User: A phenylalanine sits on a strand of my target, the DUF3467 domain-containing protein from a Marinimicrobia bacterium. How does this 94-residue minibinder meet it?

Target: MEEKGQMKQLKIEIPKEVAEGKYSNFTVISHSPAEFVIDFARIMPGQNQAVVQTRVILTPIHAKTLLLTLMDNINKFEQKFGEIRIPEKEMNIPFSPDNELPN

Starting binder: GGFESKRSMDELISVFRKVAEENGLKMEVAIEKDGESLLYLVRFWRYTKYSNLQVLILFEEKDGKVFFPNAIISNADNEDDKKTGLKVVAVVNQ

Structure prediction before any mutation:
Amino acid sequence: MEEKGQMKQLKIEIPKEVAEGKYSNFTVISHSPAEFVIDFARIMPGQNQAVVQTRVILTPIHAKTLLLTLMDNINKFEQKFGEIRIPEKEMNIPFSPDNELPN
Amino acid sequence: GGFESKRSMDELISVFRKVAEENGLKMEVAIEKDGESLLYLVRFWRYTKYSNLQVLILFEEKDGKVFFPNAIISNADNEDDKKTGLKVVAVVNQ
Repeated sequence: MEEKGQMKQLKIEIPKEVAEGKYSNFTVISHSPAEFVIDFARIMPGQNQAVVQTRVILTPIHAKTLLLTLMDNINKFEQKFGEIRIPEKEMNIPFSPDNELPN
Repeated sequence: GGFESKRSMDELISVFRKVAEENGLKMEVAIEKDGESLLYLVRFWRYTKYSNLQVLILFEEKDGKVFFPNAIISNADNEDDKKTGLKVVAVVNQ
């Protein structure tokens, strides 16, 4: 008979200080061949510095799967609560138009 | 967590354009209405053999006031690109 103990399923523990969360209004993303680094930082009004709240290091495969699943999560959010508007459409008055490929 | 800017969007864009020129960055501004607000996305990039730096800064203008909610620096893969991106983002507090 197999002995059954406490190793049955993955449990997620959230320490108290992590459960409070960190506010981030500024993100720095970089990579090397081996890893992606995402710094979630905060800029405070009137300060000349940004303070990194947390640094997350991901393998390239993990970063890509996170991107894809976050996109799906956002699509479902928008289905329930409406479009998240980002001004990515054409400008009303271009300030410095760029010539794009393929010309 | 965002905060109110001391400057109008016209002033911010003027300063951003000067900083972009001084640092060899292209710059584009996109504007979209969201209810009673105007959303501005200020995008900077430098796509060369040695740089893929991109900086995105979002502003919301409502009732004549400008709020900064967030920014992103992407492809800050070397110290020069990281420093350049930080110079651009610093404008939000000026």

Reply: All structures and binding effects here are computed estimates, untested by experiment. The binder's fourth strand pairs with the target strand from Asn25 to Ile29, while binder Ala71, Ile73, Leu86 and Val89 surround that phenylalanine, Phe26. The binder's sheet also supports target Arg85 and Pro87, and its second helix meets the target loop from Ile43 to Gln47.

User: Each round swaps binder residues in the best design so far, the reference. Choose one label for Glu28 to Lys: beneficial, detrimental, or neutral.

Reply: Neutral, as predicted. Glu28, on the first strand, rests against target Met91, whereas lysine only grazes target Ile93, and binder Leu58 leaves target Pro87. Neither side chain forms a salt bridge, which may be why charge matters little. The start remains the reference.

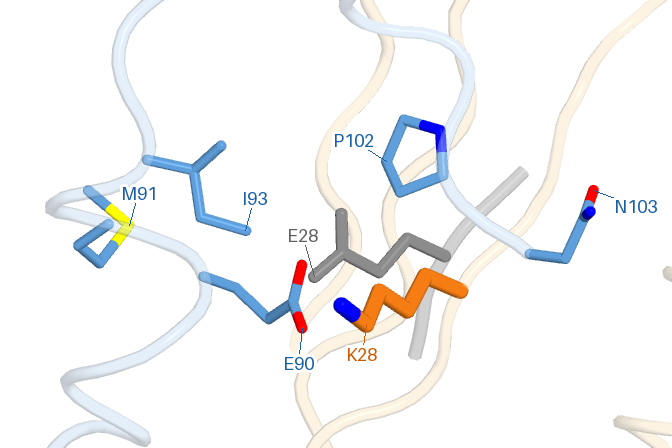
Glu28 to Lys near target Glu90, Met91 and Ile93, with the old side chain gray, the new one orange and target residues blue. Here and below, any dashes link polar atoms that lie close in one sampled model; the text follows the consensus of the predictions, so the two can differ.

User: How do Ile31 to Pro and Leu58 to Pro together change affinity?

Reply: They are predicted to lower it, so both are dropped. Pro31 sits closer against target Pro87 than isoleucine does, but position 58 loses that residue. The binder shifts, its Glu28 nears the like-charged target Glu90, and its Glu32, Asp34 and Phe68 lose packing. Proline cannot donate a backbone hydrogen bond, so either swap could disturb the sheet.

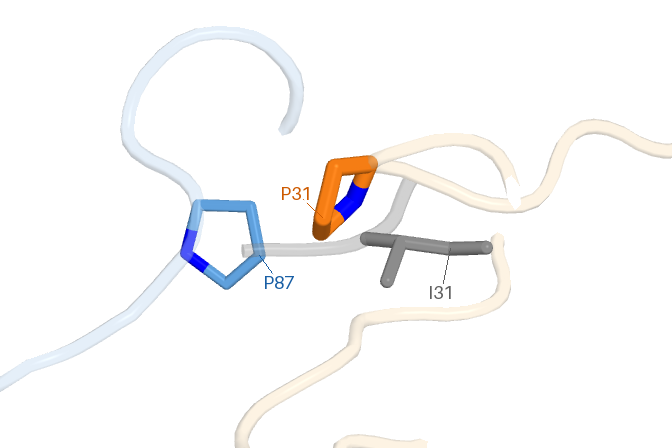
Ile31 to Pro beside target Pro87.

User: Verdict on Asp34 to Glu with Ile73 to Leu?

Reply: Neutral in the models, and the reference stands. Glu34 keeps the salt bridge to target Arg85, though binder Leu39 slips off that arginine. Leu73 preserves the packing on target Phe26 and Val28 and the backbone bonds to Thr27 and Ile29. Similar chemistry seems to do the same jobs.

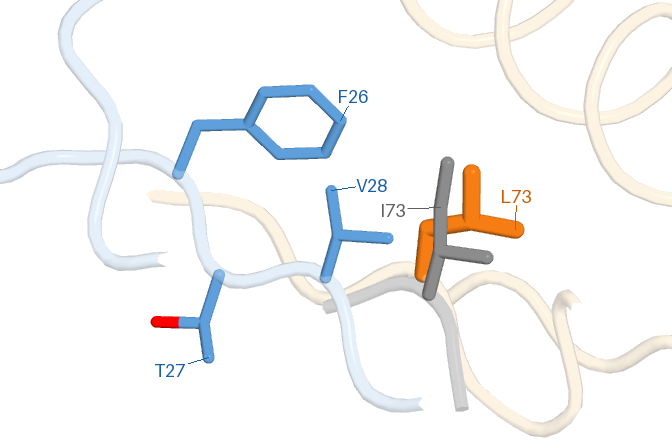
Ile73 to Leu beside target Phe26, Thr27 and Val28.

User: Say we engineered Asn93 to Ile. Gain, loss, or no real change in binding?

Reply: A predicted loss, so asparagine stays. At the end of the second helix, Asn93 hydrogen-bonds to the backbone of target Met44, Gly46 and Gln47 and lies against Pro45. Isoleucine trades all that for contact with target Asn48. Its hydrocarbon side chain cannot bond to the loop backbone, which likely explains the cost.

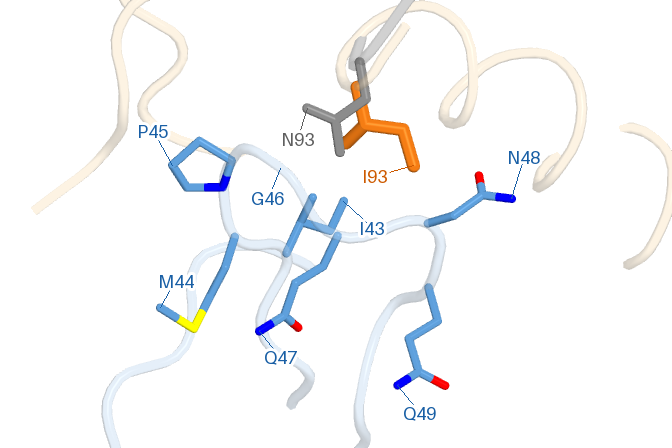
Asn93 to Ile by the target loop from Ile43 to Gln49.

User: Which label fits Asp77 to Asn?

Reply: Beneficial, by prediction, and this becomes the reference. In the loop after the fourth strand, Asp77 hydrogen-bonds to the backbone of target His31. Asparagine keeps that bond and also nestles against the histidine. An uncharged amide may be easier to bury there than a carboxylate.

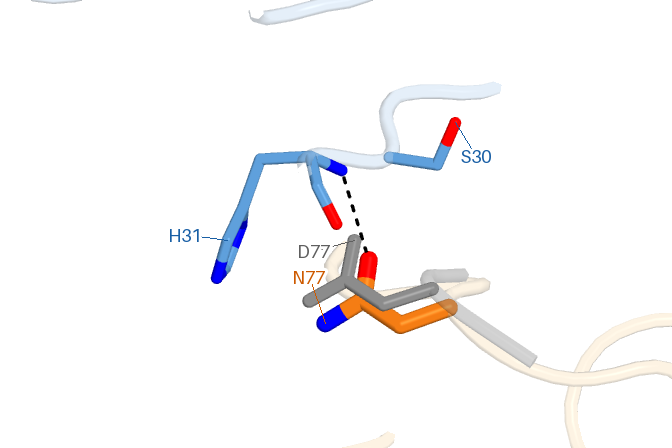
Asp77 to Asn beside target Ser30 and His31.

User: What do Tyr47 to Trp and Asn70 to Val do to affinity?

Reply: They probably leave it unchanged, and neither is kept. Tyr47 only brushes target Pro94, while tryptophan spreads across Pro94 to Pro97 and Glu100. Val70 meets target Asn25 as asparagine does. The wider contact brings no evident benefit, perhaps because the target's tail is flexible.

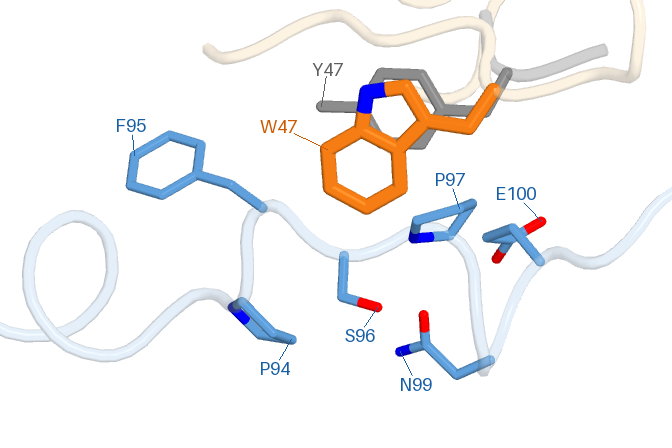
Tyr47 to Trp along target Pro94 to Pro97 and Glu100.

User: Your verdict on Ala71 to Met with Leu86 to Trp?

Reply: Detrimental in the predictions, so both are discarded. Met71 retains the strand pairing but packs against target Asn25 and Ile43 instead of Phe26. Trp86 keeps Phe26 and reaches target Ile43, Gln49 and Ala50. Meanwhile binder Gly2 loses its bond to target Tyr23, Asp34 its salt bridge to Arg85, and Phe68 its contact with Ile43. The added bulk may crowd the site, though neither swap can be singled out.

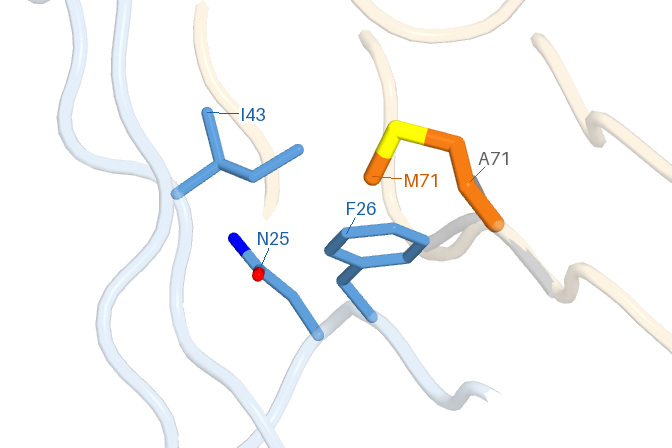
Ala71 to Met among target Asn25, Phe26 and Ile43.

User: Suppose we introduce Pro69 to Met and Ile72 to Thr. Gain, loss, or no real change?

Reply: A predicted gain, and both enter the reference. Met69 skims target Tyr23 and Asn25 just as proline does, Thr72 keeps the contact with target Thr27, and binder Phe68 now reaches Asn25. Removing proline might ease the fourth strand into place, or threonine might suit its polar neighbor better. The contacts do not settle which.

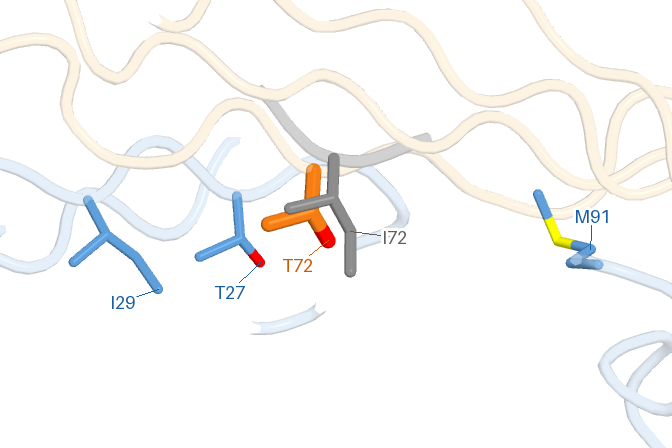
Ile72 to Thr near target Thr27, Ile29 and Met91.

User: On this reference, what label does Glu28 to Lys get?

Reply: Neutral again, as modeled. Glutamate now only skims target Met91 and Ile93, and lysine lies against Met91. That small extra contact makes no apparent difference, so Glu28 stays.

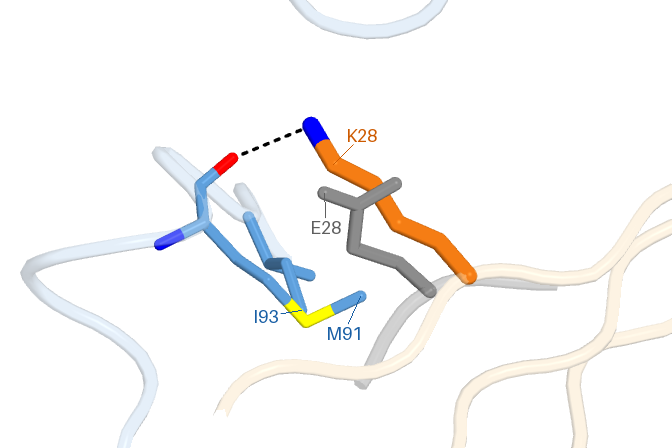
Glu28 to Lys beside target Met91 and Ile93.

User: How does Thr84 to Ile affect affinity?

Reply: It probably leaves it unchanged. This position on the second helix has no lasting contact with the target either way, so a greasier side chain has no partner there. Threonine stays.

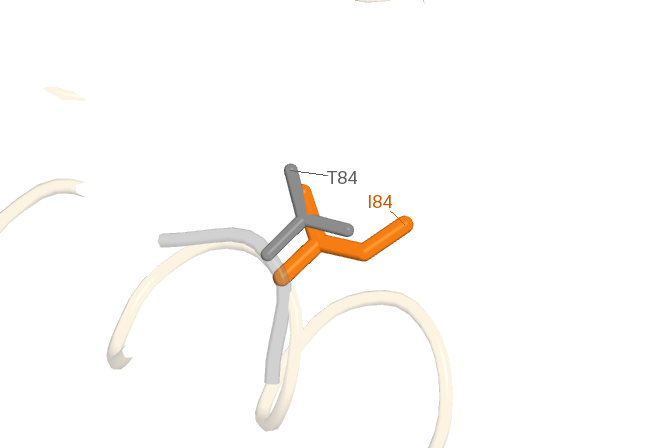
Thr84 to Ile, with no target residue close enough to draw.

User: Verdict on Val15 to Lys plus Met69 to Asp?

Reply: The computed result is neutral, and neither carries forward. Position 15, on the first helix, stays clear of the target, and Asp69 grazes target Tyr23 and Asn25 as methionine does. Binder Asn93 gains contact with target Gly46 while Val92 leaves Ile43, with no evident net effect.

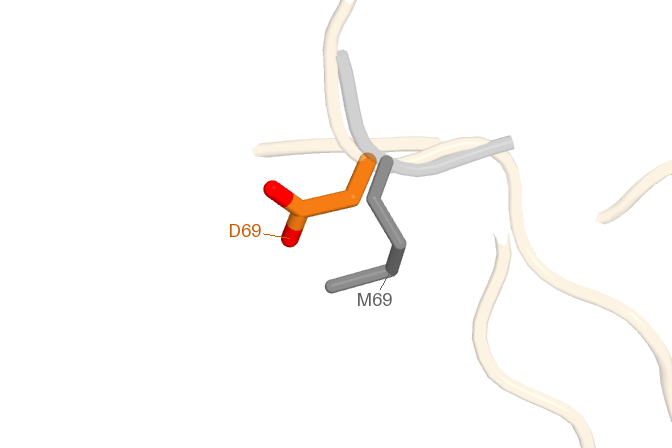
Met69 to Asp, with no target residue within drawing range.

User: Say we combine Met69 to Asp with Thr84 to Ile. Gain, loss, or no real change?

Reply: No real change is predicted, so the reference holds. Position 69 still only brushes target Tyr23 and Asn25, and position 84 remains out of contact.

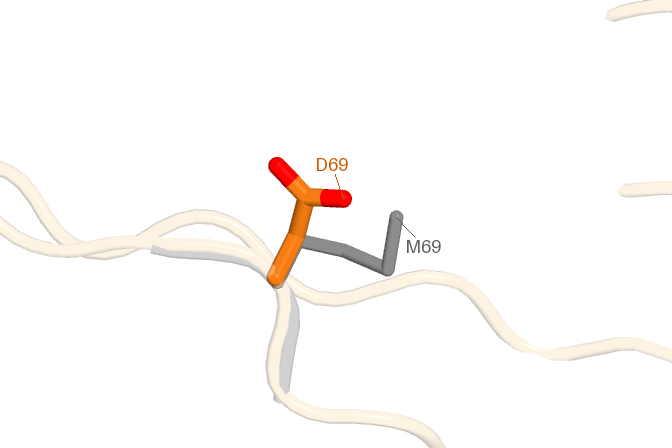
Met69 to Asp, without any target residue near enough to show.

User: Pick a label for Phe67 to Tyr with Met69 to Asp.

Reply: Neutral, by prediction, and neither is adopted. Neither ring at position 67 on the fourth strand engages the target, so the new hydroxyl finds no partner on it. Asp69 retains only a glancing contact with target Asn25.

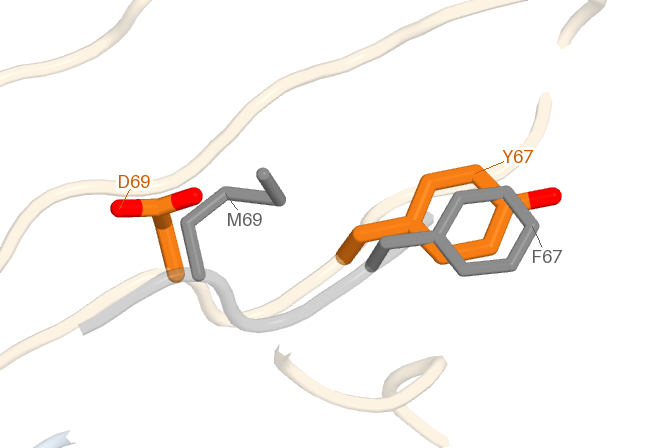
Met69 to Asp and Phe67 to Tyr, with no target residue close enough to draw.

User: How does pairing Glu28 to Lys with Phe67 to Tyr change affinity?

Reply: It probably stays the same, as does the reference. Lysine again turns a light touch into packing on target Met91, and Tyr67 remains off the interface. Both positions appear permissive.

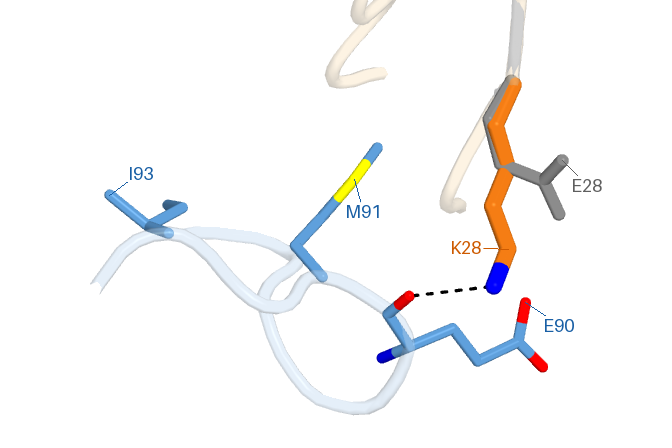
Glu28 to Lys near target Glu90, Met91 and Ile93.

User: And the verdict on Tyr40 to Glu with Ile73 to Val?

Reply: Neutral in the models, so neither is retained. Position 40, on the second strand, gives up only a faint contact with target Pro87. Val73 still packs on target Phe26 and Val28 and pairs with Thr27 and Ile29. Isoleucine, leucine and valine all seem adequate here.

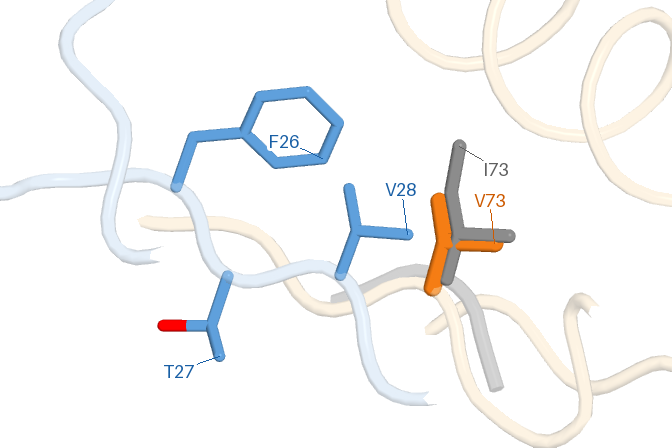
Ile73 to Val beside target Phe26, Thr27 and Val28.

User: Say we made Met69 to Asp alone. Gain, loss, or no real change?

Reply: No real change is expected, and methionine stays. Aspartate skims target Asn25 but no longer Tyr23. Since such different side chains serve equally, the earlier predicted gain probably owes little to methionine itself. Losing proline and gaining Thr72 both remain possible causes.

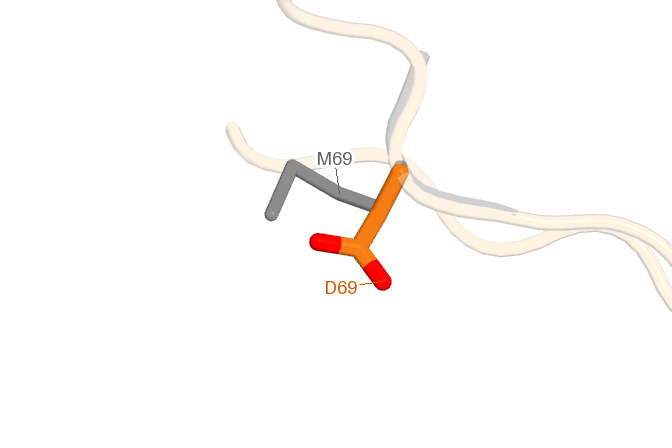
Met69 to Asp, with no target residue near enough to appear.

User: Choose a label for Ala76 to Ser with Asn77 to Asp.

Reply: Neutral, as computed, and the reference is unchanged. Ser76 loses alanine's backbone bond to target Ile29 and just grazes His31. Asp77 bonds to His31 backbone to backbone, without asparagine's packing or its bond to the histidine side chain. Binder Asn75 gains a hydrogen bond to target Ser30, which may compensate. Asparagine's earlier advantage may therefore depend on its surroundings.

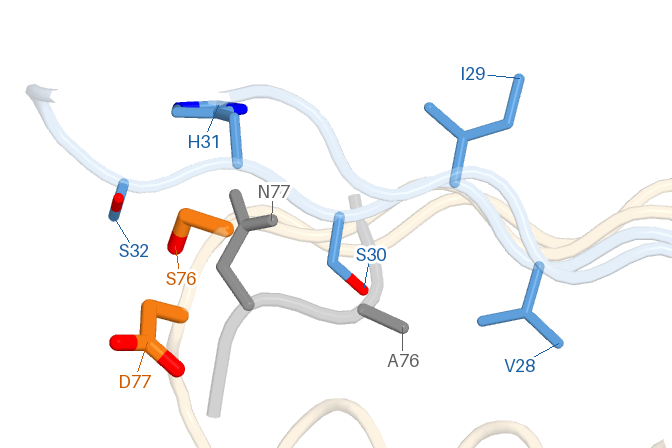
Asn77 to Asp and Ala76 to Ser along target Val28 to Ser32.

User: Which design comes out best overall?

Reply: The one carrying Pro69 to Met, Ile72 to Thr and Asp77 to Asn. It is predicted to bind far better than the start, with a confidently modeled interface.

Final binder: GGFESKRSMDELISVFRKVAEENGLKMEVAIEKDGESLLYLVRFWRYTKYSNLQVLILFEEKDGKVFFMNATISNANNEDDKKTGLKVVAVVNQ

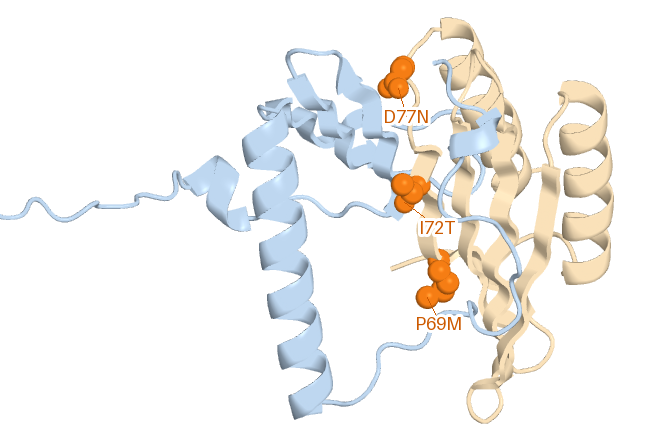
The final complex, with the target pale blue, the binder pale orange and side chains that differ from the start as orange spheres.

User: What does this target want from a binder?

Reply: The predictions favor a strand that pairs with target Asn25 to Ile29 through binder positions 71 and 73. Around target Phe26 they favor modest nonpolar side chains: Ala71, Leu86, Val89, and isoleucine, leucine or valine at 73. They also favor Thr72 together with a non-proline residue at 69, and, more tentatively, Asn77 against target His31.

On the flanks, the best model has binder Asn93 bonding to the target's Met44 to Gln47 backbone, and Phe3, Phe68 and Val92 covering target Ile43. Binder Leu39, Leu41 and Leu58 support target Pro87, with acidic residues at 32 and 34 beside target Arg85.

The predictions argue against paired prolines at 31 and 58, combined bulk at 71 and 86, and isoleucine in place of the polar amide at 93.